# Fitting a nanobody to a phytochelatin synthase family protein

How can a binder cover a hydrophobic surface without stranding the polar groups around it? On this phytochelatin synthase family protein from Mesorhizobium sp., the site consists of strands bearing valine, isoleucine and phenylalanine among polar neighbours, bordered by loops with serine, aspartate and lysine. Burying nonpolar side chains is generally favorable, but a polar group that loses its water needs a new partner.

Target sequence: MNLGVKAEFHHADTIDVSKLRQLIKDTLADPSKRLIINYTRQAIGQNGAGHVSPIGAYDAETDRALVLDVAKYKYPPVWMTLADLYRAINTIDSSSNKARGIIVVTK

Starting nanobody: DVQLVESGGGVVQPGGSLRLSCVASGYPVSLLIVGWYRQAPGKEREKVAHIDPFGSIDYADSAKGRFTISRDESKNTVYLQMNSLRPEDTAAYYCRADDVLEDEDYWGQGTLVTVSS

Structure prediction before any mutation:
């Protein structure tokens, strides 16, 4: 179903940190694009298994991305280094038996 | 905006099966977190299952082993296959969709499931 929205799926086991950085930087520079990640909360010290959050910002000085927890009741936005972010998405989701990852959404 | 329409509810005997459908319009169901919730009379609404854009699935303990959530992107539809139904599964079943990018959630009108002899 097209509905005027395009999606590019990137499972973490098909990319590395360098590619992840490129995807984040390019997506955030384009106002027609959005970026969501699928990650384990355990990798960042939070309760719960898998979670889906947008990326809101990137800081080149510290190589960190801002993860927005839109659940709004459990956790504030978190700055994560791209190394830590990659580790959080490069985990196996037991329900799908695939690595977690990132989706680039274009309107 | 996203609109959700549930169907497939009905009356069934214990041990029976039903398949609920949630048809979405206005946005691809594959980019939403879509789930089923239920509310029995006098009780709080509770999650039954959900599926996210990455295909990750979560089931409530009461649903594990008996219910299966699935998604058909070509029909923009999410299903809940309910097997081995019990009287305690009697409830109104609601489809919910979350759009994490816009921080919006949507609910359907509900479909009634009654399990009784």
């Amino acid at each position: 179903m097209n509905l005027g929205v395009k999606a590019e799926f990137h499972h973490a086991d098909t990319i590395d940190v360098s590619k992840l950085r490129q995807l984040i930087k390019d997506t955030l520079a384009d106002p027609s694009k959005r970026l969501i990640i699928n990650y384990t909360r355990q990798a960042i010290g939070q309760n719960g298994a898998g979670h889906v959050s947008p990326i809101g910002a990137y800081d080149a000085e510290t190589d960190r991305a801002l993860v927005l927890d839109v659940a709004k009741y459990k956790y504030p936005p978190v700055w994560m280094t791209l190394a830590d972010l990659y580790r959080a998405i490069n985990t196996i989701d037991s329900s799908s038996n695939k690595a977690r990852g990132i989706i680039v959404v274009t309107k | 905006d996203v609109q959700l329409v549930e169907s497939g509810g009905g009356v069934v005997q214990p041990g029976g099966s039903l398949r609920l459908s949630c048809v979405a319009s206005g946005y691809p169901v594959s980019l939403l977190i879509v789930g089923w919730y239920r509310q029995a009379p006098g009780k709080e609404r509770e999650k039954v299952a959900h599926i996210d854009p990455f295909g990750s699935i979560d089931y409530a303990d009461s649903a594990k082993g008996r219910f299966t959530i699935s998604r058909d992107e070509s029909k923009n539809t999410v299903y809940l296959q309910m097997n081995s139904l019990r009287p305690e599964d009697t409830a109104a079943y609601y489809c919910r969709a979350d759009d994490v990018l816009e921080d919006e959630d949507y609910w359907g009108q509900g479909t009634l499931v009654t399990v009784s002899s």

Structures and binding changes alike reflect a computer model's assessment of each variant, not measurements. Numbering runs sequentially along each chain and follows no antibody scheme. Each design modifies the template, meaning the best design so far.

## The CDR3 edge and the target's strands

The first design, Asp103Gly in CDR3, leaves predicted affinity about the same. The aspartate forms a salt bridge with target Lys72, whereas glycine makes no lasting contact. That ion pair apparently adds little, as is common where water competes for the charges. The starting nanobody remains the template.

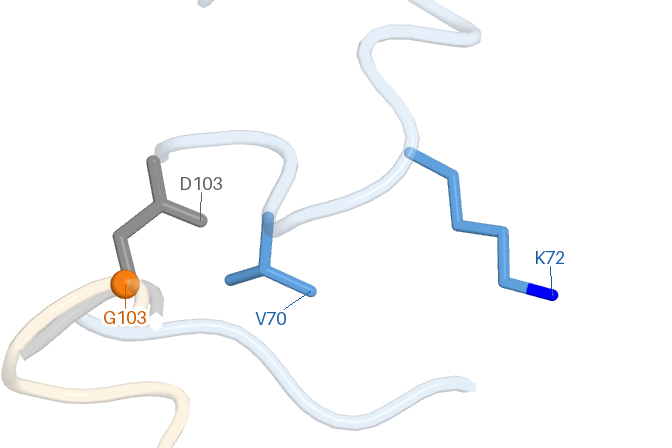
Asp103Gly near target Val70 and Lys72, with the old side chain gray, the new one orange and target residues blue. The close-ups each come from a single predicted structure, whose polar contacts are dashed; some don't hold up in repeat predictions, and the text doesn't count them.

With Phe54Pro/Leu101Ile, predicted affinity is much lower. In the template, Phe54 of CDR2 lies against a broad target patch including Ile36, Asn38, Val52 and Ile103, while Leu101 of CDR3 meets target Arg34, Ile36 and Val105. The variant cannot be placed reliably. Proline probably cannot fill the ring's space, though either substitution could be responsible.

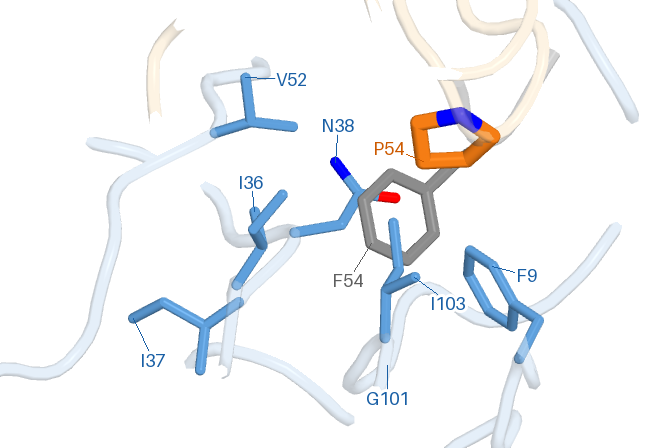
Phe54Pro among target Ile36, Asn38, Val52 and Ile103.

## CDR2 and its polar neighbours

Ser56Gly makes no appreciable difference to predicted affinity. The serine's hydrogen bonds to target Asp93 and Ser95 disappear, and the binder's Asp52 and Arg96 come near like charges on target Asp93 and Lys72, respectively. These contacts look less favorable, so they do not explain the even result.

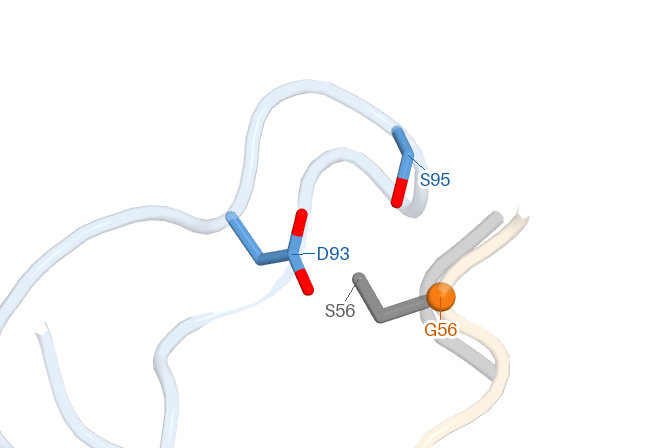
Ser56Gly beside target Asp93 and Ser95.

Pro28Gly/Phe54Tyr/Ser56Gly lowers predicted affinity sharply and yields no dependable complex. Besides removing the serine, it takes away a proline that rests on target Leu3 and Val5 and adds a hydroxyl to the binder's ring at 54. Burying that hydroxyl could be costly, but its effect is not isolated.

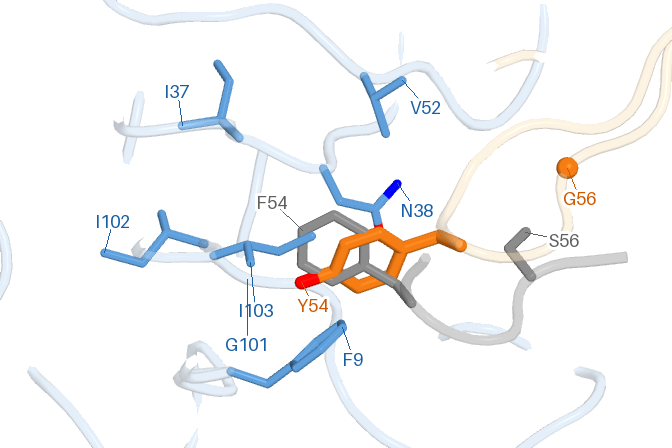
Phe54Tyr and Ser56Gly with target Phe9, Asn38, Val52 and Ile103.

For Tyr27Phe/Pro28Tyr/Phe54Tyr, predicted affinity is again far lower, and the binding geometry is uncertain. Both replaced CDR1 residues normally touch target Val5. This design and the previous one both introduce Tyr54 and remove Pro28 from the binder, so either change is a plausible cause.

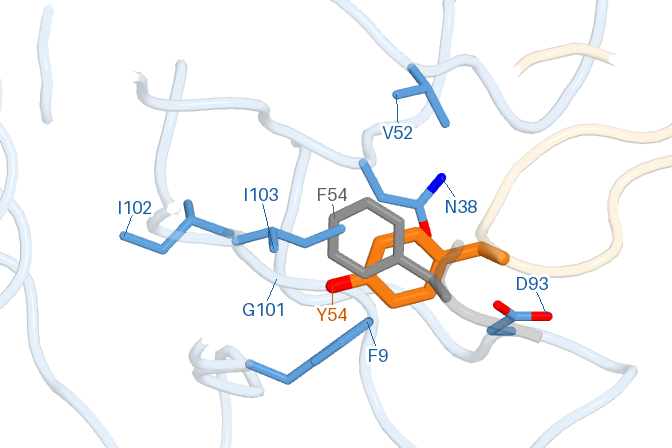
Phe54Tyr with target Asn38, Val52, Asp93 and Ile103.

Ile57Thr holds predicted affinity level. Either residue hydrogen-bonds to target Ser95 through its backbone, an interaction that can survive a change of side chain.

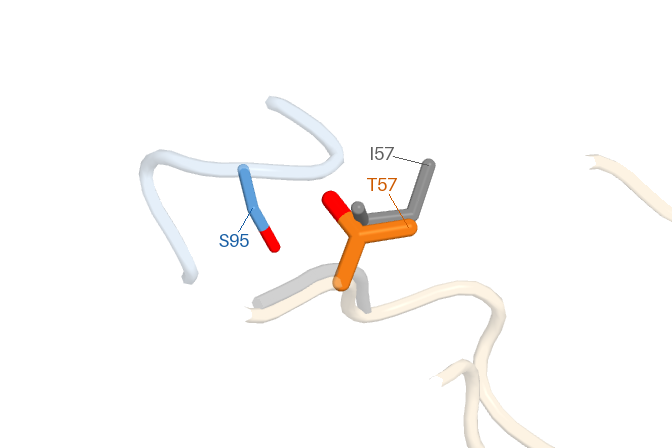
Ile57Thr next to target Ser95.

Tyr27Asp/Asp52Glu/Phe54Met gives lower predicted affinity. The glutamate keeps the contact with target Val52, but the aspartate at 27 only grazes target Val5. Methionine retains target Asn38 and Ile103 while exchanging Ile36 and Val52, among others, for Phe9 and His11. The binder's Ser56 also loses its bond to target Ser95. Giving up two aromatic rings may loosen the fit.

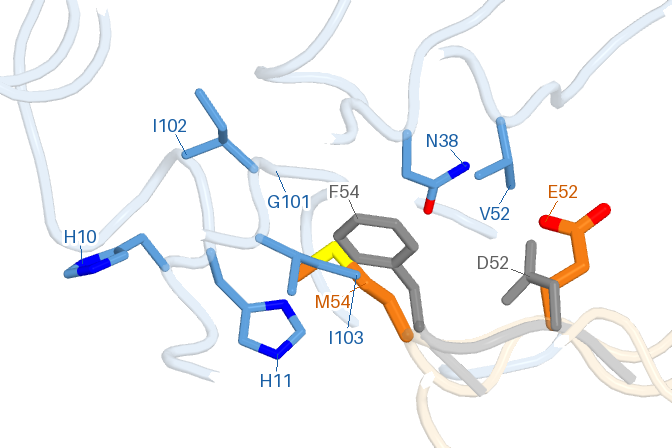
Phe54Met and Asp52Glu with target His11, Asn38, Val52 and Ile103.

## Around target Arg34 and Val52

Ile57Asn/Leu101Gly also lowers predicted affinity. Asparagine preserves the backbone bond to target Ser95, but glycine gives up the leucine's packing against target Arg34, Ile36 and Val105. The binder's Tyr27, Asp99 and Val100 gain polar contacts with that arginine, which seemingly do not repay the lost nonpolar burial.

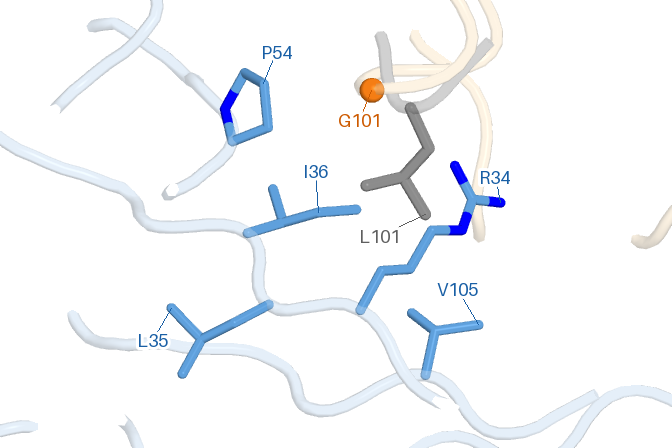
Leu101Gly facing target Arg34, Ile36, Pro54 and Val105.

With Asp52Leu/Gly55Asp, predicted affinity is higher, and this design becomes the template. Leucine lies against target His51 as well as Val52, while the new aspartate only skirts the target loop around Ser95. The binder's Ile33 now reaches target Val52, and its Leu31 trades target Val5 for Phe9 and Ile103. Replacing a carboxylate beside valine with a hydrocarbon plausibly helps, although the two substitutions are not tested apart.

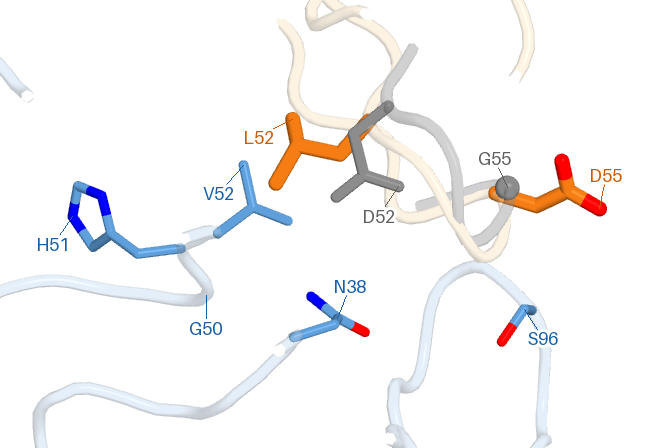
Asp52Leu and Gly55Asp near target His51, Val52 and Ser96.

## The flanks of CDR2 and CDR1

On the new template, Ile57Thr again leaves predicted affinity essentially unchanged. The backbone bond to target Ser95 persists, though the binder's Ser56 loses a hydrogen bond to target Asn38.

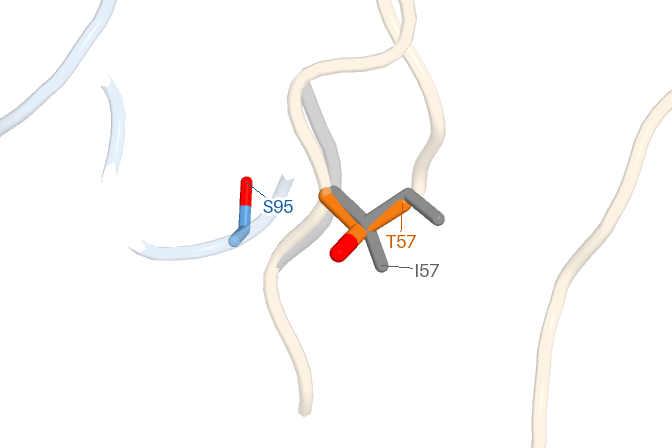
Ile57Thr alongside target Ser95.

Gly26Asn has little effect on predicted affinity, and neither residue engages the target consistently. The template stays as it is.

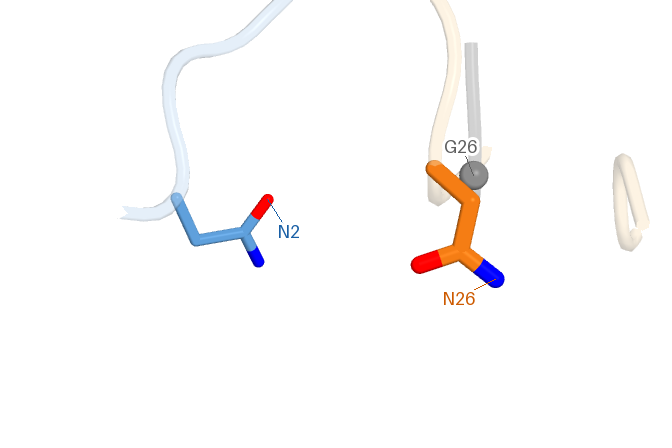
Gly26Asn with target Asn2.

Ser56Gly, repeated on this template, raises predicted affinity and is carried forward. Hydrogen bonds to target Asn38 and Asp93 are lost, as is packing by the binder's Leu52, so the contacts offer no direct explanation. Perhaps glycine relieves crowding or backbone strain that matters more once Leu52 and Asp55 are in the loop. Since the same substitution is neutral in the starting nanobody, its value depends on its neighbours.

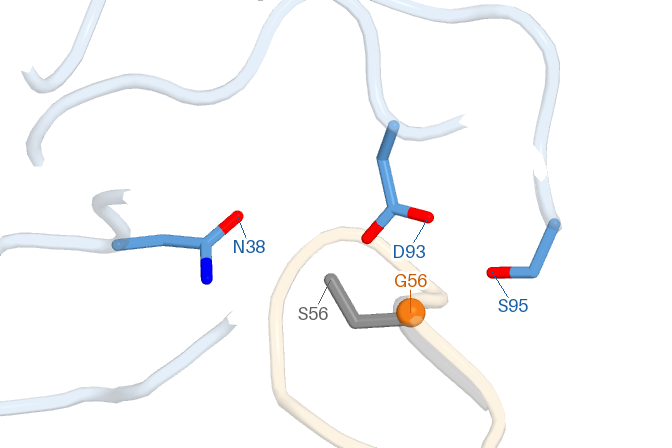
Ser56Gly beside target Asn38, Asp93 and Ser95.

After Gly56Ala, predicted affinity is much lower. The added methyl group rests on target Asp93, and the binder's Leu52 and Pro53 gain packing, so more contact need not mean a better design. One inference is that a side chain here crowds the carboxylate or screens it from water. Serine could offset that cost with hydrogen bonds, whereas alanine cannot.

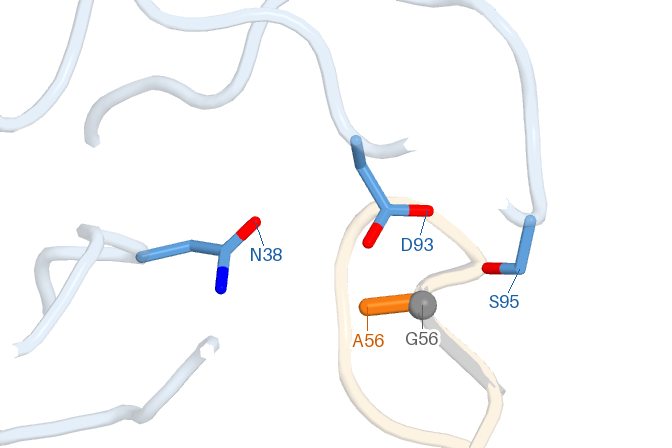
Gly56Ala with target Asn38, Asp93 and Ser95.

## The tips of CDR2 and CDR3

Tyr27Val/Phe54Leu/Val100Leu brings a large drop in predicted affinity, with no trustworthy placement. In the current template, Phe54 contacts target Phe9 through His11, Asn38 and Gly101 through Ile103, while the binder's Val100 covers target Ile36, Pro54 and Val70. All the replacements are nonpolar, which suggests that shape matters as well as hydrophobicity.

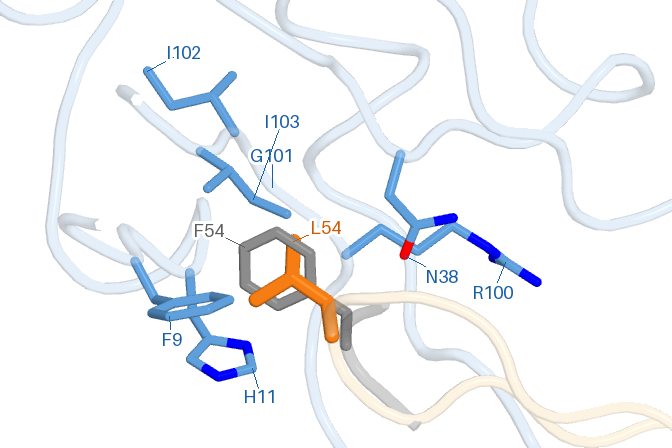
Phe54Leu among target Phe9, His11, Asn38 and Ile103.

Phe54Leu/Gly56Ile/Val100Tyr likewise gives far lower predicted affinity and an unresolved binding mode. It removes the flat ring, enlarges the valine and puts a branched side chain where even alanine is unfavorable. Any of these could contribute.

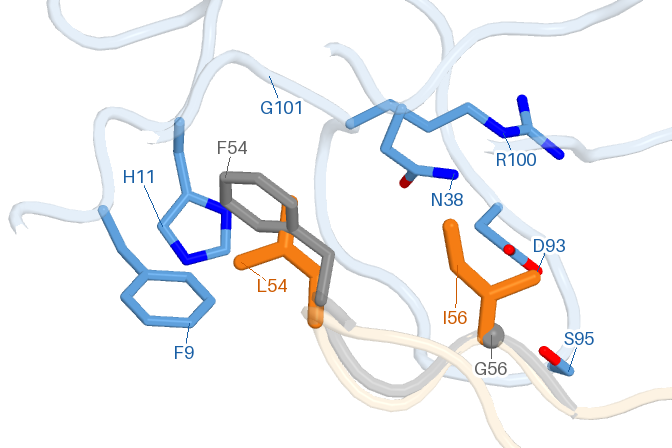
Phe54Leu and Gly56Ile, laid onto the earlier design's pose, near target Phe9, Asn38, Asp93 and Ser95.

## The rim of the interface

Gly26Thr/Ile57His/Asp103Asn has higher predicted affinity and becomes the template. Histidine keeps the backbone bond to target Ser95 and also packs against that residue. Asparagine stays on target Val70 but loses the salt bridge that the aspartate makes, in the preceding template, with target Lys74. Threonine just brushes target Leu3, and the binder's Leu52 regains target Val52. The added packing may explain the gain, but no single substitution can be credited.

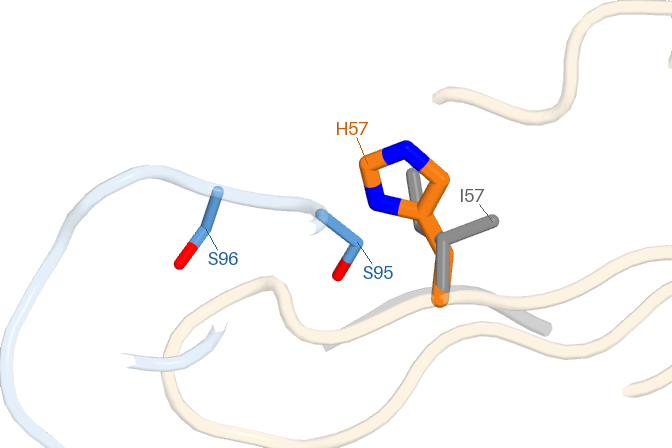
Ile57His beside target Ser95 and Ser96.

With Thr26Ser/Tyr27Lys, predicted affinity is lower. Serine remains as marginal as threonine, whereas lysine loses the tyrosine's contact with target Val5. The binder's Val100 also slips off target Val52. A flexible, charged side chain is probably a poor replacement for a ring beside valine.

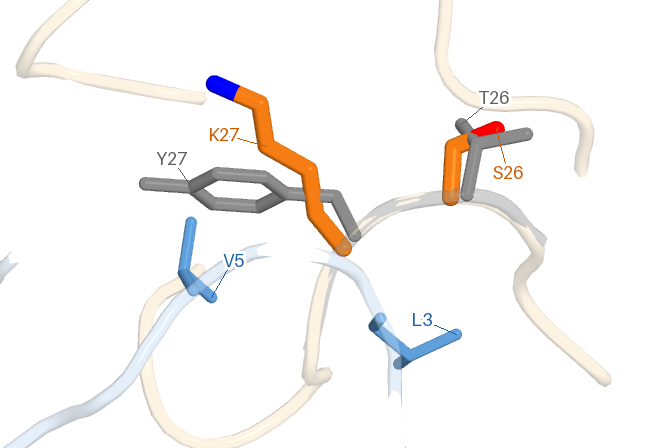
Tyr27Lys and Thr26Ser near target Leu3 and Val5.

Ser30Leu leaves predicted affinity about where it is and is not kept. Leucine settles against target Phe9, which serine scarcely reaches, yet the extra contact brings no evident benefit.

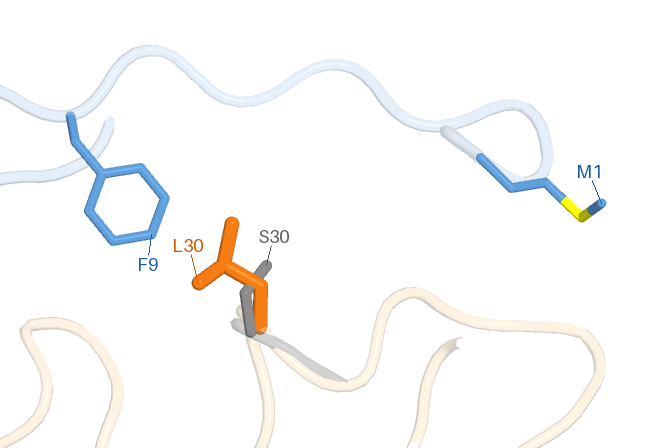
Ser30Leu with target Met1 and Phe9.

## The whole interface

The best design carries Gly26Thr/Asp52Leu/Gly55Asp/Ser56Gly/Ile57His/Asp103Asn. Its predicted affinity is much higher than the starting nanobody's, and its interface is modelled with confidence.

Final nanobody: DVQLVESGGGVVQPGGSLRLSCVASTYPVSLLIVGWYRQAPGKEREKVAHILPFDGHDYADSAKGRFTISRDESKNTVYLQMNSLRPEDTAAYYCRADDVLENEDYWGQGTLVTVSS

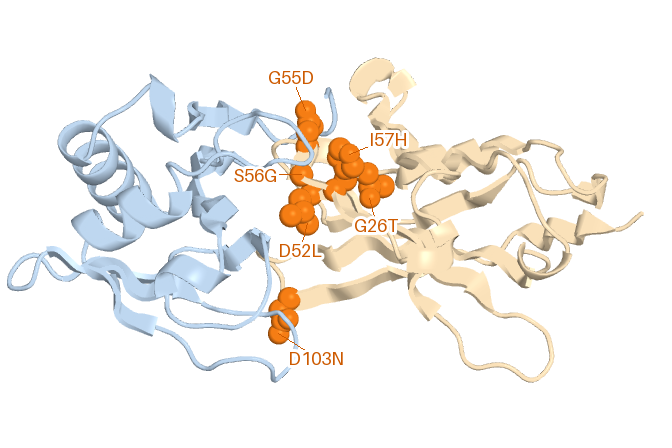
The final complex, with the target pale blue, the binder pale orange and side chains that differ from the start as orange spheres.

The predictions favor a binder that covers the target's strands with closely fitted nonpolar side chains: phenylalanine at 54 against target Phe9, Asn38 and Ile103, valine at 100 and leucine at 101 over target Ile36, and leucine at 31 beside target Val105. The binder's Tyr27 and Pro28 extend this cover to target Val5. Every design that replaces the binder's Tyr27, Pro28, Phe54, Val100 or Leu101 fares worse, though always with other substitutions present.

Elsewhere in CDR2, the predictions favor Leu52 together with Asp55, which in the final complex meet target Val52 and Lys98, respectively. With that pair in place, glycine is preferred at 56. Position 57 bonds to target Ser95 through its backbone and accepts different side chains, with histidine adding packing. Rim charges appear more negotiable: the binder's Asp103 is dispensable, while the final salt bridges from its Glu102 and Asp105 remain untested. The changes to avoid, on these predictions, are a nonpolar side chain at 56 next to target Asp93, a charge in place of the ring at 27, and any reshaping of the ring at 54.